Q: The target is a Pseudomonadota protein, sulfate transporter/antisigma-factor antagonist STAS, with this sequence: MTVNQSGSCVTMIFRDNDKIIVQGPVTIDNVVLLTQNGIALFEDQPLTIDLEKVSEVDSTIISMLLEWLRATRKHAHTLQFVNMPSSLISLIQLYGMAELIPLSVSPVIDQGSSLI

The starting binder is an antibody Fv: VH: EVQLVESGGGLVQPGGSLRLSCAASGFFFDYLQMNWVRQAPGKGLEWVGEIGNEDNGGTTHYAESVKGRFTISRDDSKNSLYLQMNSLKTEDTAVYYCARKGVPVPDKDGSPIEKKPWGQGTTVTVSS VL: DIVMTQTPLSLSVTPGQPASISCKSSQSLLDSDGNTDLNWVLQKPGQSPQRLIYEVSNRLSGVPDRFSGSGSGTDFTLKISRVEAEDVGVYYCMQSLEFMTFGQGTKLEIK

Where do they meet?

A: VH CDR-H1 lies against the target's helical stretches around Ile39 and Ala71 and their adjoining loops, while CDR-H3 reaches toward the target's Met12 and Asp16. Numbering is sequential along each chain, not by an antibody scheme. All structures and binding effects here are computed rather than measured.

Q: The first step is VH F28Q. Phe28 nestles among target Ile39, Phe42, Glu43, Ala71, Thr72, His75 and His77. Keep or toss?

A: Toss; predicted binding worsens greatly. The variant cannot be placed reliably on the target, so its contacts are unknown. A flexible, polar glutamine is probably a poor replacement for a broad ring in this partly hydrophobic pocket.

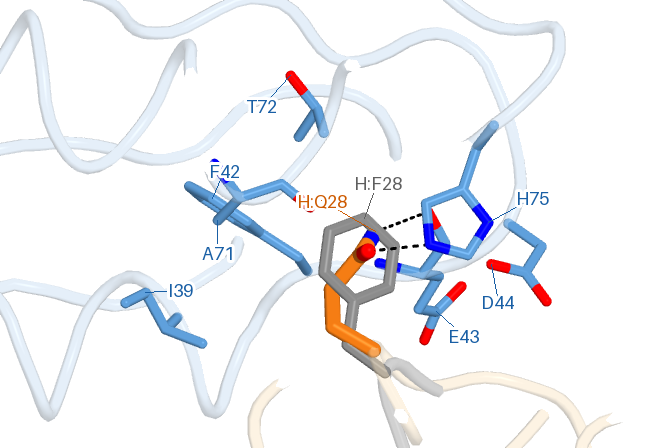
VH F28Q, with the old side chain gray, the new one orange, and target residues including Ile39, Phe42 and His75 blue. Each close-up shows one of several predicted models, with close polar atoms joined by dashes; the description keeps to bonds found in a majority of the models.

Q: VH Arg100 only grazes target Ala40. What is the impact of VH R100Y?

A: Predicted binding strength decreases sharply, and no trustworthy arrangement of the complex emerges. So faint a contact hardly explains the loss. The arginine may help shape CDR-H3 from its position at the loop's base.

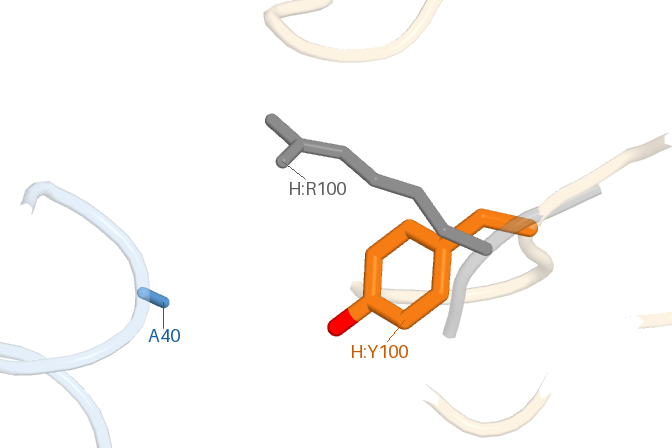
VH R100Y beside target Ala40.

Q: VH Phe27 brushes target Phe42, Glu43 and Asp44. Is the VH F27K variant predicted to bind more strongly than the running best, still the starting design?

A: No, it is predicted to be far weaker, with no dependable placement. Lysine might seem suited to the nearby acids, but the phenylalanine may matter more as a support for CDR-H1 itself.

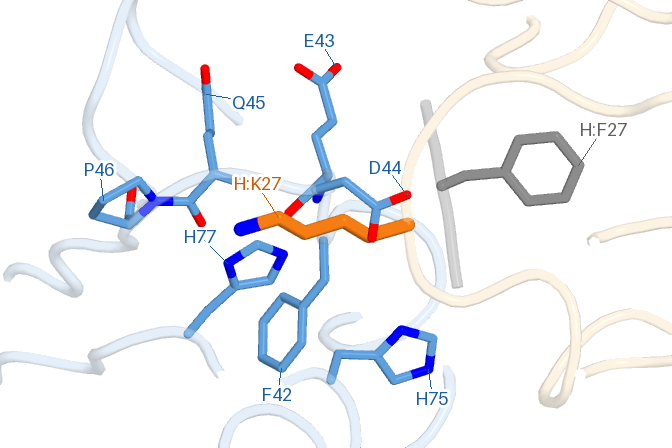
VH F27K laid onto the earlier design's pose, near target Phe42, Glu43 and Asp44.

Q: VH Gly26 lightly touches those same target residues. Does VH G26H undermine what the running best already does well?

A: Yes, predicted binding falls, though less severely than in the preceding steps. The binding geometry is uncertain. Histidine could crowd the loop or disfavor a backbone shape that glycine allows.

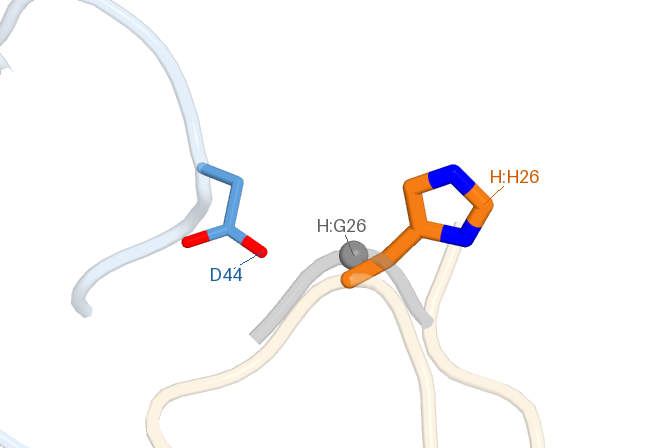
VH G26H beside target Asp44.

Q: VH F27E/Y31D replaces Phe27, at the fringe of target Phe42, Glu43 and Asp44, and Tyr31, which rests on target Ile39 and Ala71. Does it reduce predicted binding?

A: Yes, it reduces it greatly in the prediction, leaving no reliable picture of the complex. Trading aromatic rings for carboxylates could cost packing and repel the target's acidic loop. Neither substitution can be blamed individually.

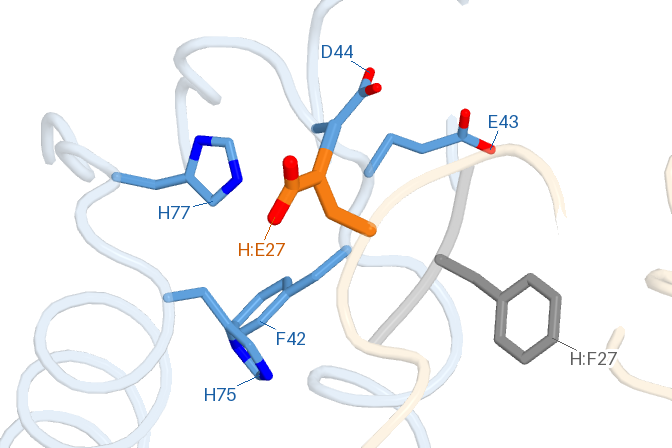
VH F27E, from the F27E/Y31D pair, with target Phe42, Glu43, Asp44, His75 and His77.

Q: Back to VH Phe28, in its pocket between the target's Ile39 and Ala71 helices. Could VH F28Y boost the expected affinity?

A: Yes, it is predicted to boost binding, and this variant becomes the running best. VH Tyr28 still lies against target Ile39, Phe42, Ala71, Thr72, His75 and His77, gives up the Glu43 contact, and adds a hydrogen bond to His77. The ring probably preserves the fit while the hydroxyl satisfies a polar partner.

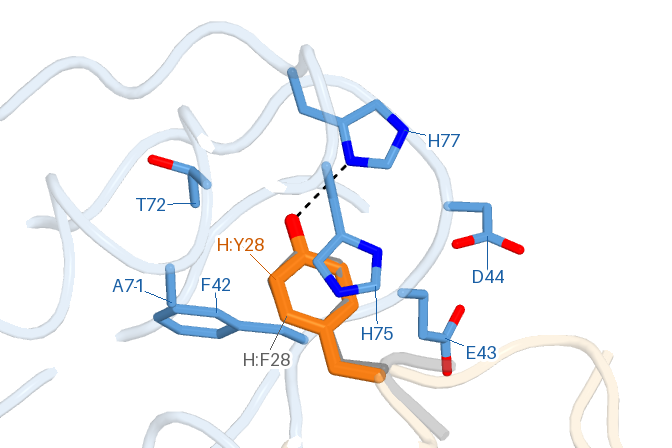
VH F28Y among target Phe42, Ala71, Thr72, His75 and His77.

Q: With F28Y carried forward, VH Lys108 leans on target Phe14 and forms a salt bridge with target Asp16. VH K108R: keep or toss?

A: Either. Predicted binding is about the same, so the running best stays. The arginine only skims target Phe14 and lacks the salt bridge, while VH Val105 gains contact with target Ile13. The bridge may contribute little, or the new packing may offset its loss.

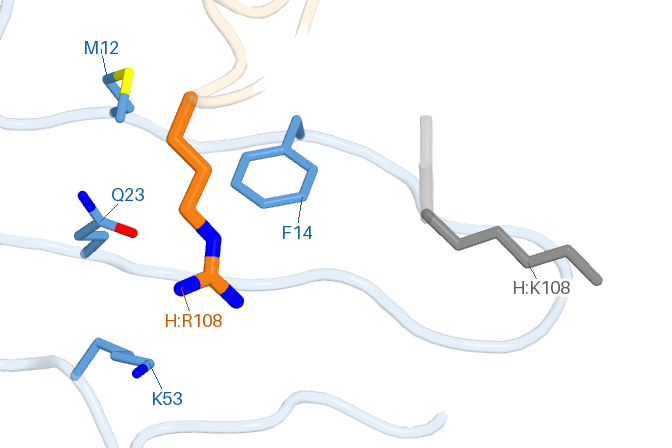
VH K108R, with the old binder laid onto the new pose, near target Met12, Phe14, Gln23 and Lys53.

Q: VH Val105 sits against target Asn37 and Leu41. What does VH V105T do?

A: Computed binding strength is essentially unaffected, and valine stays. Threonine makes only glancing contact with target Ile13 and Leu41. Its similar branched shape may be enough, and close packing here seems to count for little in this pose.

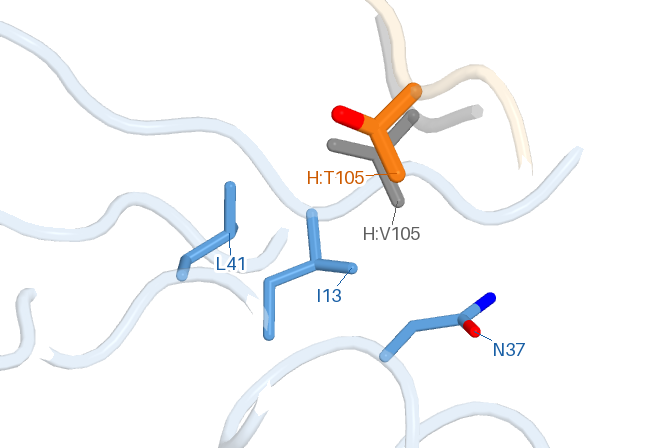
VH V105T with target Ile13, Asn37 and Leu41.

Q: VH Tyr28 occupies the pocket by target Ile39 and Phe42 and hydrogen-bonds to target His77. Is VH Y28V expected to bind more strongly than the running best?

A: No, it is predicted to be much weaker, and its position on the target is unresolved. Valine is hydrophobic but short. Together with the glutamine result, this suggests that the pocket needs the size and flat face of an aromatic ring.

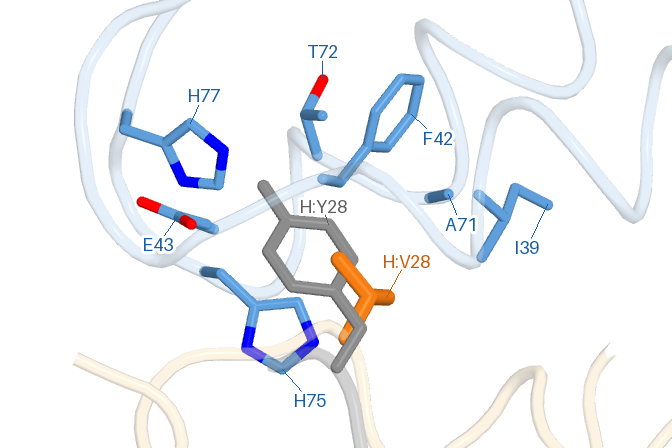
VH Y28V among target Ile39, Phe42, Ala71, His75 and His77.

Q: VH Pro106 contacts target Met12, while VH Lys108 meets target Phe14 and pairs with target Asp16. Does VH P106S/K108N undermine the running best?

A: No, it builds on it: predicted binding improves, and both substitutions are carried forward. The pose shifts. VH Ser106 makes a backbone-to-backbone hydrogen bond with target Arg15, VH Asn108 hydrogen-bonds to target Asn17, and VH Val105 settles against target Arg15. Replacing proline frees a backbone NH and relaxes the loop's geometry, which may let it pair with the target strand. Neither substitution appears alone, however, so the credit belongs to the pair.

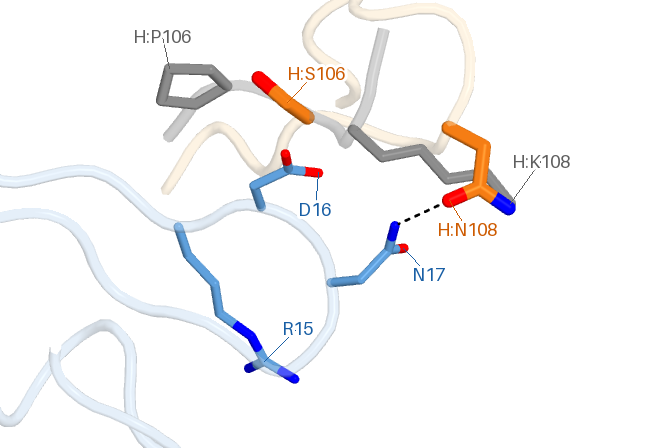
VH P106S/K108N, with the old binder laid onto the new pose, beside target Arg15, Asp16 and Asn17.

Q: VH Pro104 scarcely reaches target Leu41. Does VH P104V reduce modelled binding?

A: No, modelled binding increases, making this the running best. The valine's own contact with target Leu41 is just as slight. Elsewhere, VH Arg100 gains a hydrogen bond to the backbone of target Ala40, and VL Asp33 gains packing against target Leu34. The benefit is probably indirect, through a change in how CDR-H3 sits.

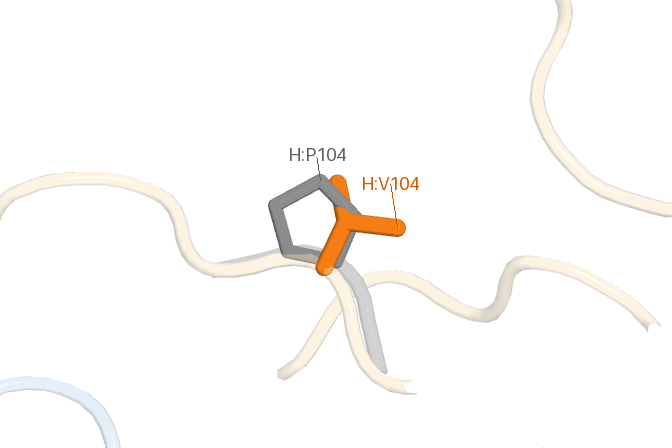
VH P104V, with no target residue close enough to be drawn.

Q: On the light chain, VL Leu30 rests against target Asn4. Could VL L30E boost predicted affinity?

A: No, binding is expected to stay level, so leucine remains. The glutamate hydrogen-bonds to target Asn4, but the bond from VH Arg100 to target Ala40 is lost. The changes may roughly cancel.

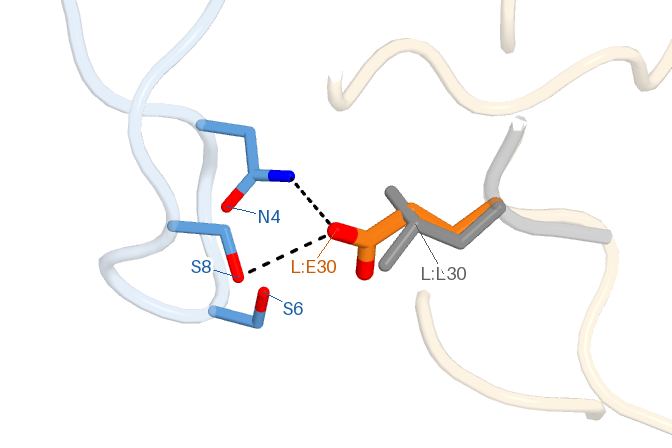
VL L30E with target Asn4, Ser6 and Ser8.

Q: VL Asp33 shares a backbone hydrogen bond with target Thr11, lies against target Leu33 and Leu34, and hydrogen-bonds to target Asn37. VL D33N: keep or toss?

A: Keep; predicted binding improves, and the substitution joins the running best. VL Asn33 retains the backbone bond and now packs against target Thr11, giving up the other contacts. That alone does not explain the gain. A neutral amide may be less costly to shield from water than a carboxylate near the target's leucines.

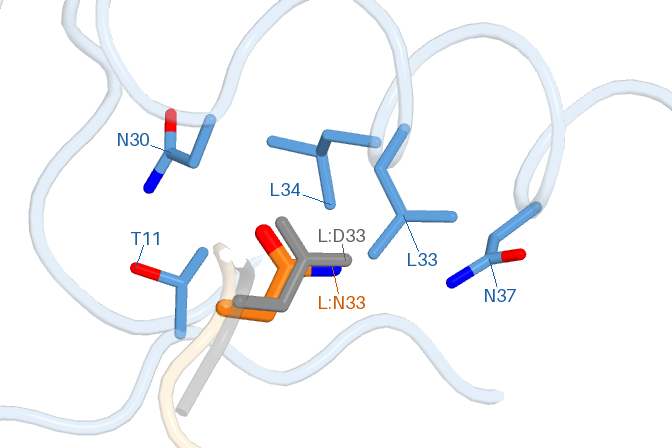
VL D33N with target Thr11, Asn30, Leu33, Leu34 and Asn37.

Q: VL Ser32 touches target Asn30. What is the impact of VL S32L?

A: Predicted binding strength is about unchanged, and serine stays. Leucine touches the same residue, and VL Asn33 gains a hydrogen bond to it. This polar spot apparently offers little reward for extra hydrophobic bulk.

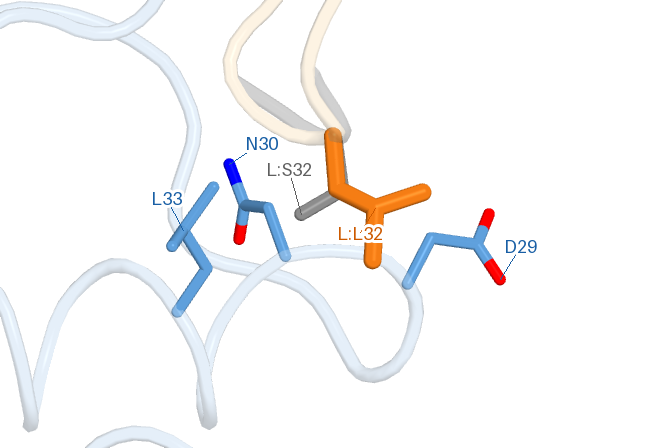
VL S32L with target Asp29, Asn30 and Leu33.

Q: In the running best, VH Arg100 hydrogen-bonds to the backbone of target Ala40. Is the VH R100M variant predicted to be a stronger binder?

A: No, its computed binding is far weaker. Methionine holds no consistent contact with the target, and VH Asn108 loses its bond to target Asn17. The missing Ala40 bond is probably only part of the reason, since VL L30E loses it without a net penalty and VH R100Y fares badly before it exists. Arginine may also organize the loop.

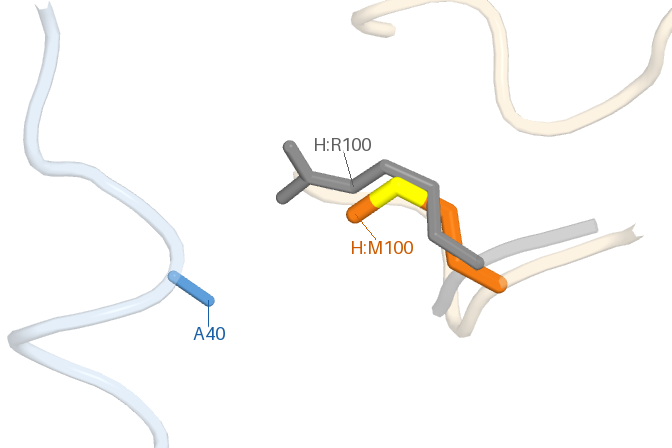
VH R100M beside target Ala40.

Q: VH Asp107 makes only marginal contact with target Asp16 and Asn17. Does VH D107N undermine the running best?

A: No, it keeps pace in predicted binding, and the running best is unchanged. Asparagine sits just as loosely by those residues, suggesting that the charge here matters little.

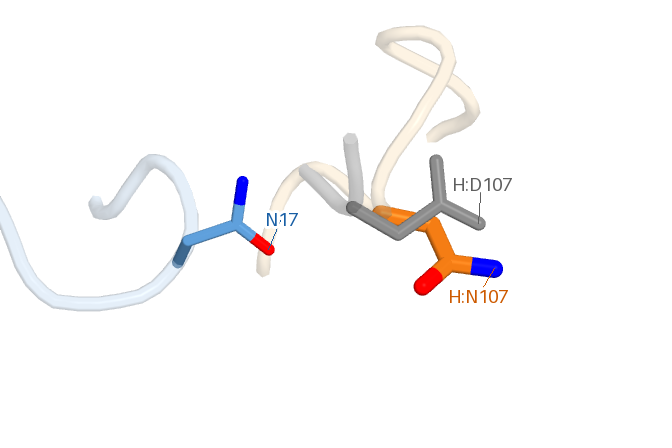
VH D107N beside target Asn17.

Q: Which design ranks best overall?

A: The one carrying VH F28Y/P104V/P106S/K108N and VL D33N. It is predicted to bind far better than the start, and its interface is modelled with confidence. Its sequence is: VH: EVQLVESGGGLVQPGGSLRLSCAASGFYFDYLQMNWVRQAPGKGLEWVGEIGNEDNGGTTHYAESVKGRFTISRDDSKNSLYLQMNSLKTEDTAVYYCARKGVVVSDNDGSPIEKKPWGQGTTVTVSS VL: DIVMTQTPLSLSVTPGQPASISCKSSQSLLDSNGNTDLNWVLQKPGQSPQRLIYEVSNRLSGVPDRFSGSGSGTDFTLKISRVEAEDVGVYYCMQSLEFMTFGQGTKLEIK

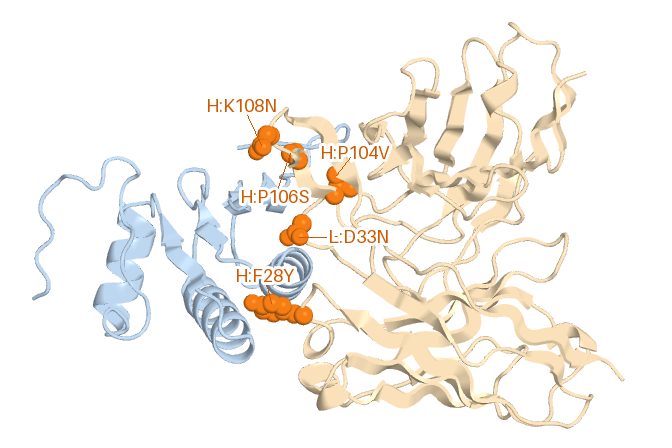
The whole final complex, with the target pale blue, the binder pale orange, and side chains that differ from the start as orange spheres.

Q: What does this target want from a binder?

A: The predictions favor an aromatic anchor at VH 28, preferably tyrosine, whose hydroxyl can reach target His77. Around it, VH Tyr31 covers target Ile39 and Ala71, and VH Asp30 forms a salt bridge with target Lys74, though no step isolates their contributions. Arginine is favored at VH 100, by the backbone of target Ala40.

They also favor backbone pairing. In CDR-H3, VH Ser106 and Asn108, taken together, line up with target Arg15 to Asn17, and valine is preferred over proline at VH 104. In CDR-L1, VL 33 pairs with target Thr11, with neutral asparagine preferred over aspartate.

The predictions argue against glutamine or valine at VH 28, lysine at VH 27, acids at VH 27 and 31 together, histidine at VH 26, and tyrosine or methionine at VH 100. They are largely indifferent to the substitutions tried at VH 105 and 107 and at VL 30 and 32. A faint contact does not make a position free to change, since residues such as VH Phe27 may support the loops that carry the interface.